Interviewer: The target is a DUF934 domain-containing protein from Paracoccaceae: MSVVLTDRGIAHDATPFAPLDEWTGAGGVDLPNSVDAAEVFARVRAAEAVRIAFPSFADGRGFTLARRLRQLGFAGRLRAAGHVLPDQYRHLRRAGFDDIAFDDAAAAARFSAAVPDAVSESYRQRLGFTTGVPVPPRP

The starting nanobody, numbered sequentially along the chain: QVQLQESGGGLVQAGGSLRLSCAASGSISSEYIMTWYRQAPGKQREWVATMNLGGGTNYASSVEGRFTLSRDNAKNTVYLQMNSLKPEDTAVYYCNLRADFNPYWGQGTQVTVSS

Co-folded model of the target and the binder:
């Protein structure tokens, strides 16, 4: 059971994940961010979910892998896990990620509360919106 | 908001053919991923075929050569032509569309292949 943050809020997900070399073709598969999307796509194209590792905040390879998997036609859920920052949320979404995995709901809630609507945050404050709750970016 | 309507399911003899349709209504991007899945009773949902963002197609090995995806952009509809049907193709078939990174699901259509 994992806790995930989606555009619709915090949810629980029971999808089992296995590393690529142990993956049986069912459920979700874990990928390191170093794999080549074209090489792995044939093996993972049928997965319900792919979970991409983010081993550090500065490592952009997870974004590239996700975008390339979507371009190749991966239709399942894409999940980010590891060291991601709230400032990266919109970039994750634009790269094709559906959600972010967390250790628990409190961690997910702290992350969600810190997601900036950076371009329009000050604008919304001047218009009287409540500022303590993150607003998801518009599509 | 995208809404999907599946159709074309039914009962067919082994060796026969069916064409499933998945029609999308509402505002959709011209770029989307459309996927067919199927689920037989008591079994896990199985990926069947995907049309990628550029219109390229990929098929599960169990259906390759027998099933063909096609698209009619004027009608916002994707088709799954199923030929040489076998009893093991019996399942509820679901379409899934990803547009603007959001997934949408149809309600499913039953395909039953009798021997």
């Amino acid at each position: 059971m994992s806790v995930v943050l989606t555009d619709r809020g915090i949810a629980h997900d029971a999808t089992p994940f296995a590393p690529l070399d142990e993956w049986t073709g069912a459920g979700g598969v874990d990928l390191p961010n170093s794999v080549d999307a074209a090489e792995v796509f044939a093996r993972v194209r049928a997965a319900e979910a792919v979970r991409i590792a983010f081993p550090s905040f500065a490592d952009g390879r997870g974004f590239t892998l996700a975008r390339r998997l979507r371009q190749l036609g991966f239709a399942g859920r894409l999940r980010a896990a590891g060291h991601v920052l709230p400032d990266q949320y919109r970039h994750l979404r634009r790269a094709g990620f559906d959600d972010i995995a967390f250790d628990d709901a409190a961690a997910a809630a702290r992350f969600s509360a810190a997601v900036p609507d950076a371009v329009s945050e000050s604008y919304r404050q001047r218009l009287g919106f409540t500022t303590g709750v993150p607003v998801p970016p518009r599509p | 908001q995208v809404q999907l309507q599946e159709s074309g399911g039914g009962l067919v003899q082994a060796g026969g053919s069916l064409r499933l349709s998945c029609a999308a209504s509402g505002s959709i991007s011209s770029e989307y991923i459309m996927t067919w899945y199927r689920q037989a009773p008591g079994k896990q949902r199985e990926w069947v075929a995907t049309m990628n963002l550029g219109g390229g197609t990929n098929y599960a090995s169990s259906v390759e050569g027998r099933f063909t995806l096609s698209r009619d952009n004027a009608k916002n509809t994707v088709y799954l032509q199923m030929n040489s049907l076998k009893p093991e193709d019996t399942a509820v078939y679901y379409c899934n569309l990803r547009a603007d990174f959001n997934p949408y699901w149809g309600q499913g259509t039953q395909v039953t292949v009798s021997s």

Designer: All structures and binding outcomes here are computed, not measured.

Interviewer: What does Leu53Phe + Asn58Gly + Asn102Tyr + Pro103Tyr do to the nanobody?

Designer: It brings a large predicted loss, and no reliable pose emerges. In the parent, Asn58 of CDR2 hydrogen-bonds to target Arg45, which glycine has no side chain to do. The other positions only graze the target and all receive aromatic rings. Either the lost bond or the added bulk could be responsible.

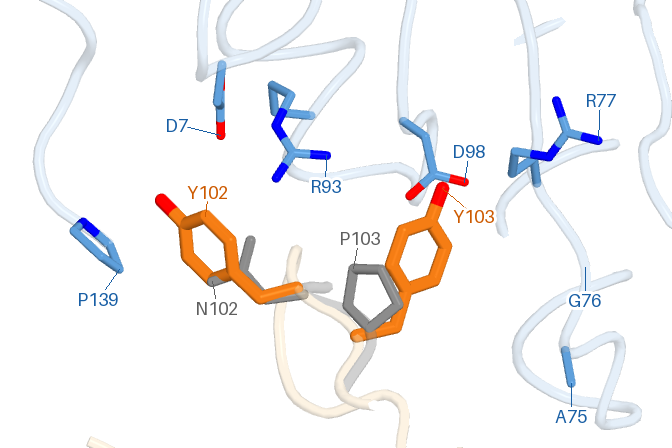
Pro103Tyr and Asn102Tyr overlaid on the parent's pose near target Asp7, Arg93 and Asp98, with old side chains gray, new ones orange and target residues blue. Dashes in these pictures mark polar contacts in a single prediction; the description keeps to bonds found in a majority of the models.

Interviewer: And Ile33Phe + Thr35Ile + Asn52His + Asn58Gln?

Designer: This mutant is far less likely to bind, by the model, which cannot place it with confidence. In the parent's CDR1, Ile33 rests against target Arg70 and Gly73, and Thr35 against target Ala75; in CDR2, Asn52 meets target Leu72. Every replacement is larger, so crowding is plausible.

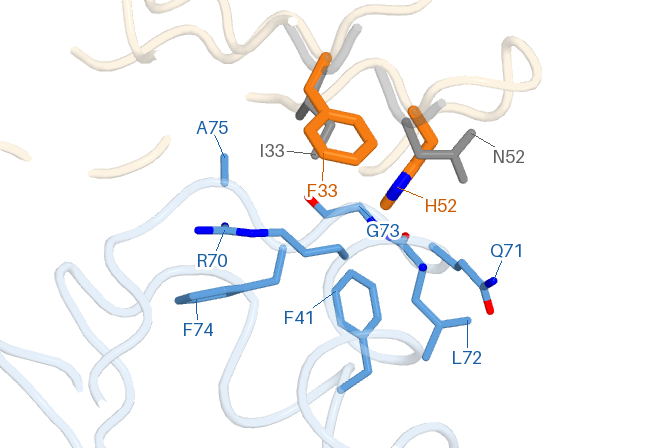
Ile33Phe and Asn52His overlaid on the parent's pose beside target Arg70, Leu72 and Gly73.

Interviewer: How about Ile33Phe + Thr35Pro + Leu53Lys + Phe101Leu?

Designer: The set is predicted to be very damaging, with no dependable pose. Proline may distort the strand at binder position 35, and Lys53 puts a positive charge near target Arg70. Leucine also replaces the CDR3 ring that lies against target Arg93, Arg94 and Gly96.

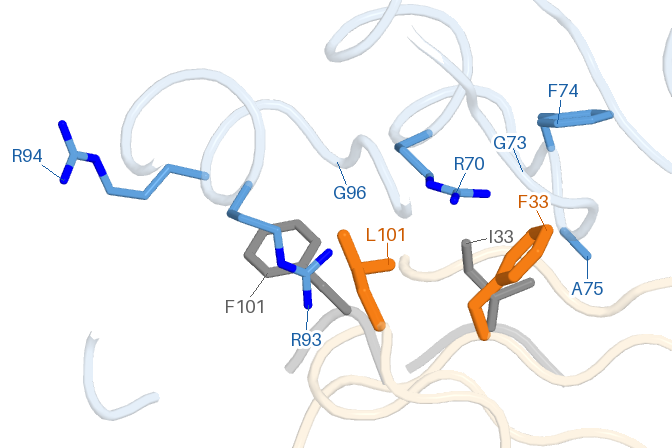
Phe101Leu and Ile33Phe overlaid on the parent's pose near target Arg70, Gly73, Arg93 and Gly96.

Interviewer: What happens with Asn52Asp + Phe101Tyr?

Designer: A predicted loss. Binder Asp52 only brushes target Leu72, where asparagine sat snugly. Tyr101 keeps target Arg94 and Gly96 but trades Arg93 for Arg70, while binder Leu53 settles against target Gln71. I suspect the looser fit at 52, though the pair cannot be separated.

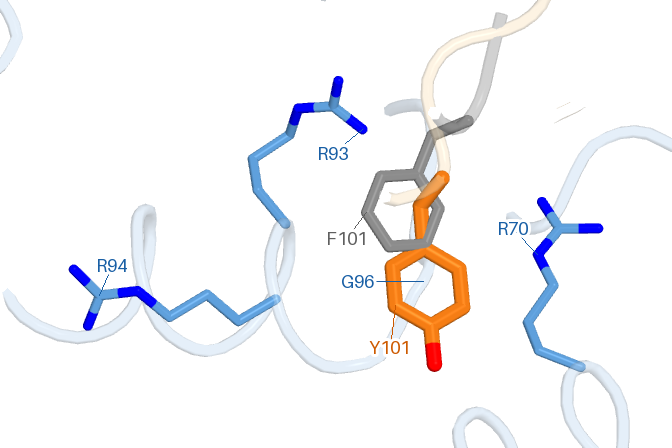
Phe101Tyr with target Arg70, Arg93, Arg94 and Gly96.

Interviewer: And Tyr59Gln + Arg98Val?

Designer: They are predicted to be very harmful, leaving the pose uncertain. The parent's Arg98, in CDR3, forms a salt bridge with target Asp98 and hydrogen-bonds to the backbone of target Ala75 and Gly76, despite the like charge of target Arg70 nearby. Valine's side chain can do none of that. Binder Tyr59 bonds to target Arg45 through its backbone, which glutamine retains, so the arginine is the likelier cause.

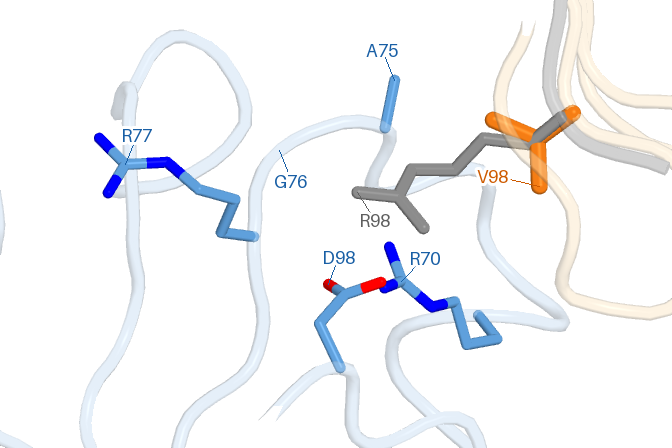
Arg98Val overlaid on the parent's pose near target Ala75, Gly76 and Asp98.

Interviewer: What of Asn58Tyr + Arg98Leu + Phe101Asn + Asn102Gln?

Designer: The predicted loss is large, and no convincing complex forms. Leucine cannot reproduce the salt bridge or side-chain hydrogen bonds of binder Arg98. The binder also gives up the amide at 58 and the ring at 101, so the blame cannot be assigned.

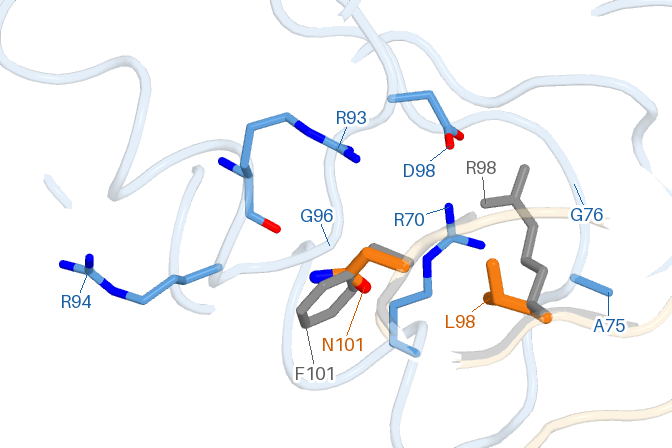
Arg98Leu and Phe101Asn overlaid on the parent's pose near target Gly76, Arg93, Gly96 and Asp98.

Interviewer: How does Thr35Ser + Leu53Phe + Asn58Gly + Asn96Gly fare?

Designer: It is much less likely to bind, by the model, and has no settled pose. Binder Thr35 and, more lightly, Asn96 touch target Ala75, so trimming both may leave a hollow. Glycine again removes the amide that meets target Arg45.

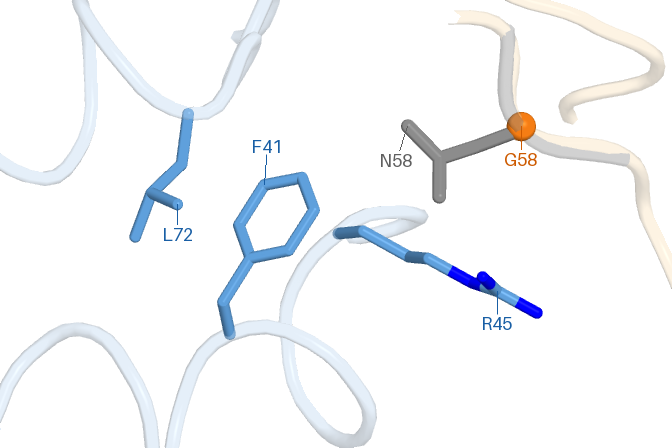
Asn58Gly overlaid on the parent's pose near target Phe41, Arg45 and Leu72.

Interviewer: And Ile33Met + Phe101Pro?

Designer: That is a predicted gain, and it becomes the parent. Binder Met33 leaves target Arg70 and lies along Gly73, Phe74 and Ala75; its flexible, unbranched chain may follow this loop better. Pro101 keeps target Arg93 and Gly96 but drops Arg94. Binder Tyr37 gains a hydrogen bond to the backbone of target Ala75, though binder Arg98 no longer rests against that residue, and binder Asn58 now touches target Phe41. The credit belongs to the pair.

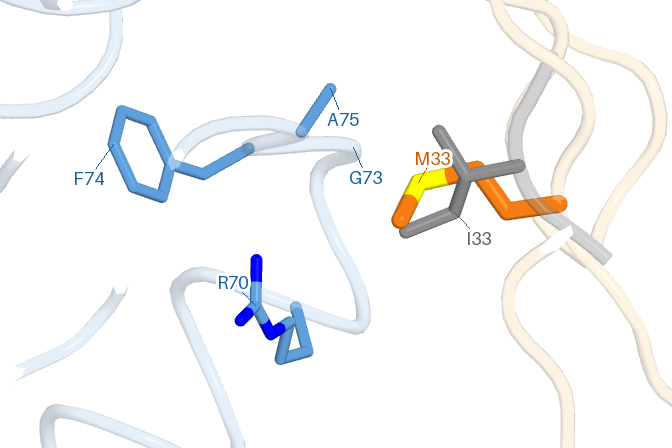
Ile33Met with target Arg70, Gly73, Phe74 and Ala75.

Interviewer: What does Glu31Lys + Asn58Tyr + Ala99Gln + Asn102Asp do to that parent?

Designer: It is predicted to be highly damaging. Binder Tyr58 touches target Phe41 and Arg45 but lacks asparagine's hydrogen bond. Asp102 turns a hydrogen bond with target Arg93 into a salt bridge, while sitting near the like-charged target Asp7. Binder positions 31 and 99 make no lasting contact before or after. The missing bond at 58 is a reasonable suspect.

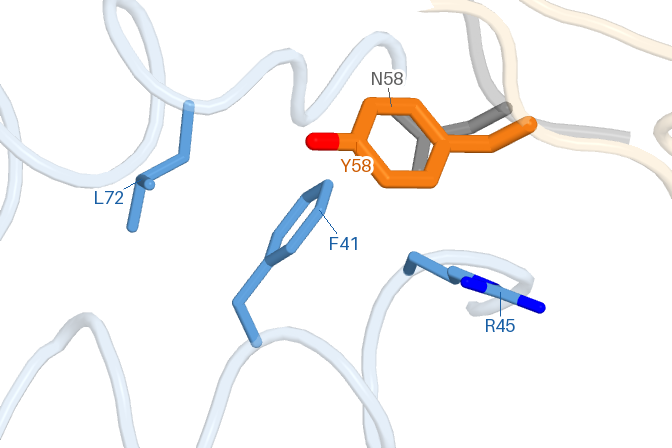
Asn58Tyr with target Phe41, Arg45 and Leu72.

Interviewer: And Asn58Val + Ala99Gln + Asn102Asp + Pro103Leu?

Designer: A large predicted loss, without a trustworthy pose. Valine cannot make the side-chain bond to target Arg45. Binder Pro103 only skims target Asp98, but replacing it may loosen CDR3.

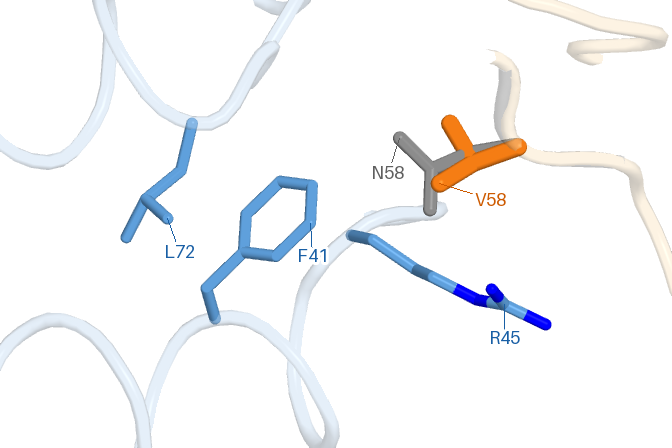
Asn58Val overlaid on the parent's pose beside target Phe41, Arg45 and Leu72.

Interviewer: What about Asn58Val + Asp100Asn?

Designer: The pair is predicted to be very harmful, and the pose is unresolved. Binder Asp100 has no stable contact to lose, whereas Asn58 engages target Phe41 and Arg45. That points toward the valine.

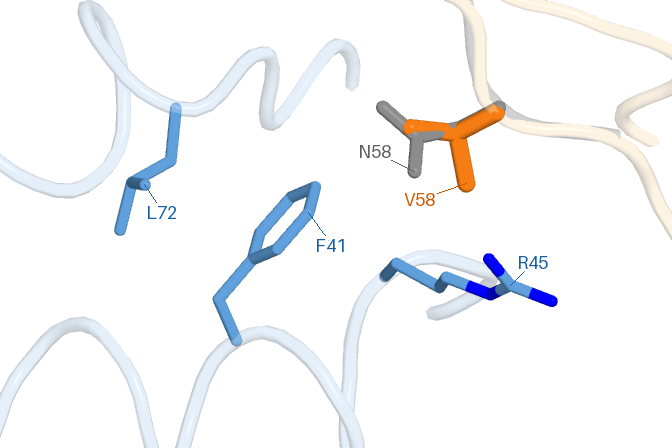
Asn58Val superimposed on the parent's pose, with target Phe41, Arg45 and Leu72.

Interviewer: And Met33Tyr + Asn52Arg?

Designer: Binding becomes far less likely, by the model, with no clear placement. In this parent, binder Asn52 hydrogen-bonds to the backbone of target Leu72, and Met33 lines the adjoining loop. A rigid ring and a long, charged chain may not fit so close to the target's backbone.

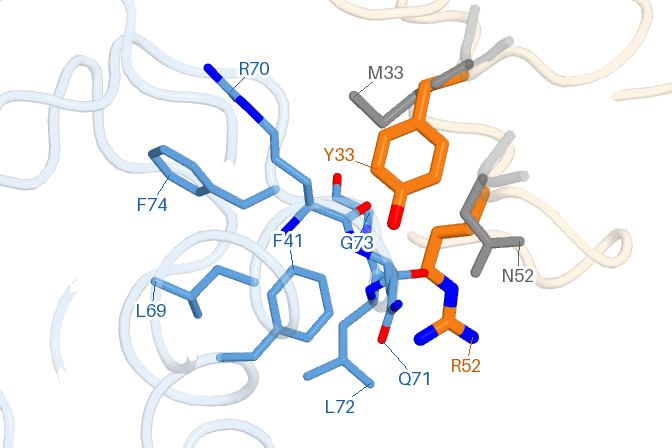
Met33Tyr and Asn52Arg overlaid on the parent's pose near target Leu72, Gly73 and Phe74.

Interviewer: How does Thr50Val + Asn58Val + Pro101Phe + Pro103Leu come out?

Designer: As a large predicted loss, again with no credible pose. Binder Thr50 sits against target Gly73, and valine keeps its shape but removes its hydroxyl. Phe101 restores the starting residue, yet both CDR3 prolines go, along with the amide at 58, so several causes are possible.

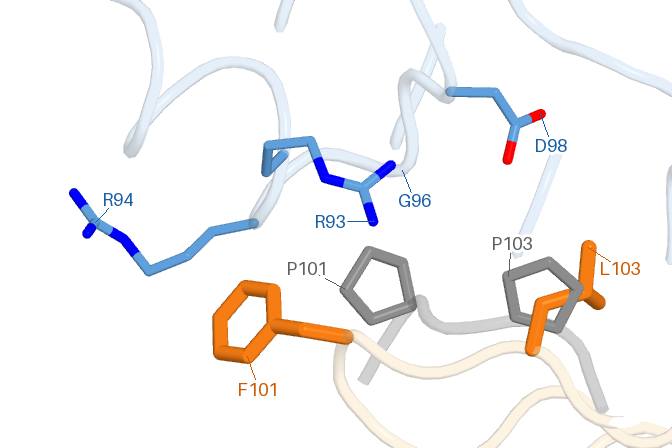
Pro101Phe and Pro103Leu overlaid on the parent's pose near target Arg93, Gly96 and Asp98.

Interviewer: And Leu53Ile + Asp100Asn?

Designer: They are predicted to be harmless but no improvement, so the parent stays. Neither leucine nor isoleucine at binder position 53 holds a contact. Asn100 adds a hydrogen bond to the backbone of target Arg94, without evident benefit. Its tolerance here further implicates the valine in Asn58Val + Asp100Asn.

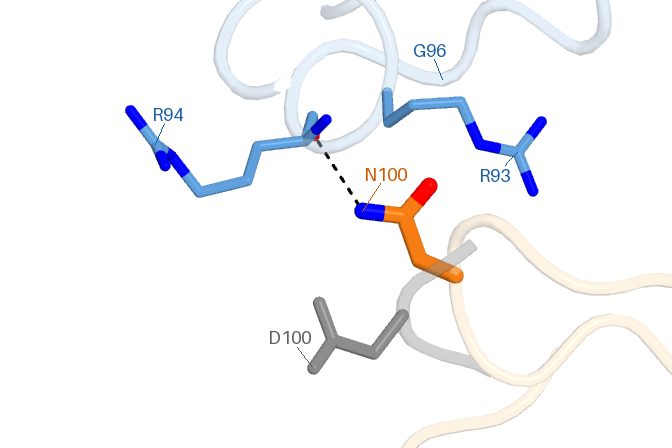
Asp100Asn with target Arg93, Arg94 and Gly96.

Interviewer: What follows from Gly54Tyr + Asn58Val?

Designer: A large predicted loss, with a shifted pose. Binder Tyr54 reaches target Gln71, where glycine made no steady contact, but Val58 loses hold of target Phe41 and Arg45. Every mutant replacing Asn58 has fared badly, although it is never changed alone.

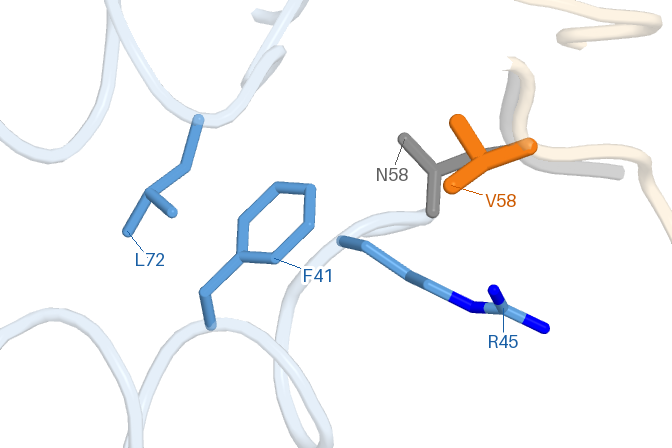
Asn58Val with target Phe41, Arg45 and Leu72.

Interviewer: And Thr50Arg + Arg98Asn + Pro101Lys + Asn102Arg?

Designer: This is predicted to be severely damaging, and the model finds no secure pose. Asparagine at binder position 98 cannot form the salt bridge to target Asp98. Lys101 and Arg102 bring positive charge toward target Arg93, probably repelling it, and Arg50 may crowd target Gly73.

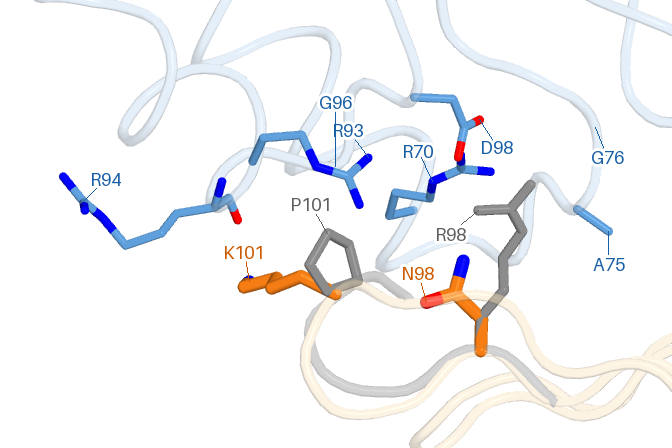
Arg98Asn and Pro101Lys overlaid on the parent's pose near target Arg70, Arg93, Gly96 and Asp98.

Interviewer: What about Pro101Asp + Asn102Asp?

Designer: The mutant is less likely to bind, by the model. Binder Asp102 forms salt bridges with target Arg93 and Arg126, though it lies near target Asp7. Asp101 only grazes target Arg93, Arg94 and Gly96, where proline sat firmly against Arg93 and Gly96. The added attraction apparently fails to repay the looser fit.

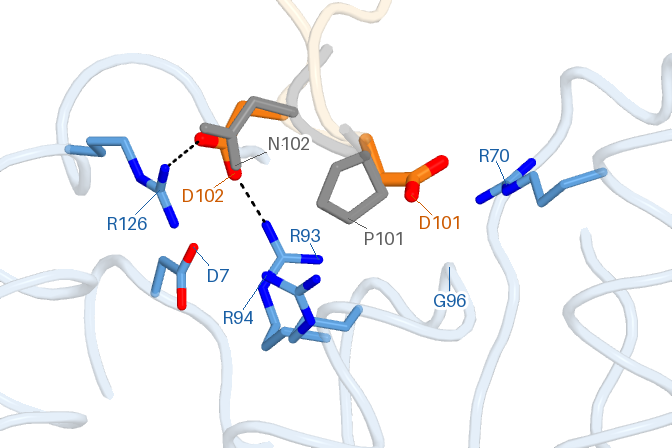
Pro101Asp and Asn102Asp with target Asp7, Arg93, Gly96 and Arg126.

Interviewer: And Leu53Ile + Asp100Asn + Pro101Asn + Asn102Asp?

Designer: This combination is predicted to be advantageous and is carried forward. Binder Asn101 hydrogen-bonds to target Arg70 and the backbone of target Gly96 and Phe97. Unlike aspartate, its amide can donate as well as accept hydrogen bonds, which may suit this pose. Asp102 pairs with target Arg93, still near target Asp7; Asn100 brushes Arg93, and Ile53 makes no steady contact.

The pose shifts. Binder Tyr37 and Gln44 gain bonds to the backbone of target Arg45 and Thr24, respectively. Binder Trp47 loses target Ala46, Asn58 loses target Phe41, and Tyr59 loses its bond to target Arg45. Since Leu53Ile + Asp100Asn was neutral, positions 101 and 102 probably contribute, but neither is isolated.

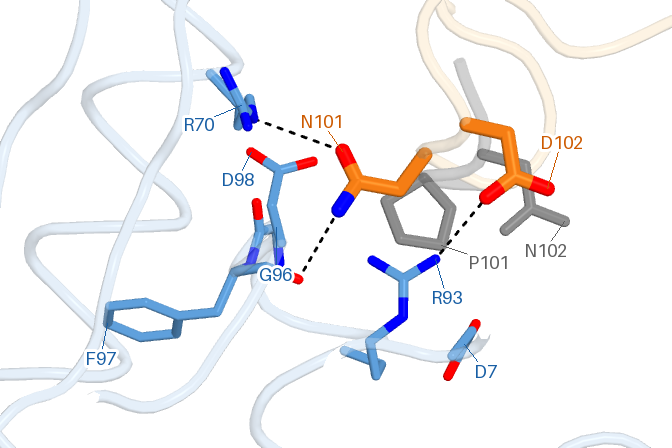
Pro101Asn and Asn102Asp with target Asp7, Arg70, Arg93, Gly96 and Phe97.

Interviewer: Which design is best overall?

Designer: That last mutant, a large predicted gain over the start, with a confidently modelled interface. It carries Ile33Met + Leu53Ile + Asp100Asn + Phe101Asn + Asn102Asp: QVQLQESGGGLVQAGGSLRLSCAASGSISSEYMMTWYRQAPGKQREWVATMNIGGGTNYASSVEGRFTLSRDNAKNTVYLQMNSLKPEDTAVYYCNLRANNDPYWGQGTQVTVSS

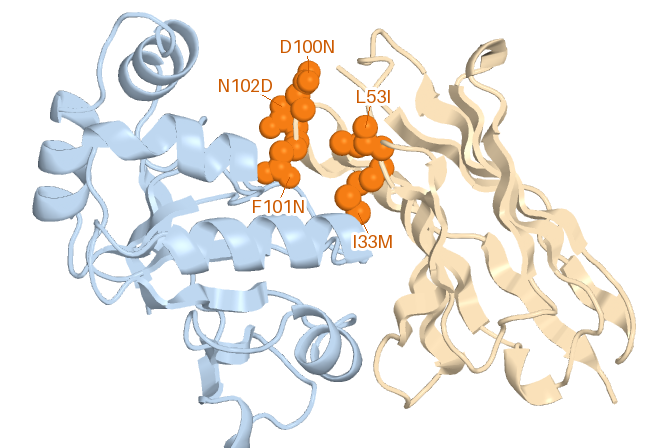
The final complex, with the target pale blue, the binder pale orange and side chains that differ from the start as orange spheres.

Interviewer: What does this target want from a binder?

Designer: The predictions favor hydrogen bonds to its exposed backbone, especially from Gln71 to Gly76. In the final binder, the small polar Thr50, Asn52 and Asn58 bond to target Gly73, Gln71 and Leu72, respectively. Flexible Met33 covers target Arg70 and Gly73, and compact Thr35 and Asn96 meet target Ala75. The framework's aromatic Tyr37 and Trp47 add both packing and backbone bonds.

In CDR3, the model favors arginine at 98 for target Asp98 and the nearby backbone. It also favors a neutral amide at 101 together with an acid at 102 facing target Arg93, although that acid appears in losing mutants too.

The predictions argue against replacing binder Asn58 or Arg98, putting bulky rings at 33 or large residues at 50 and 52, and aiming positive charge at target Arg93. These warnings are inferences from combined mutations.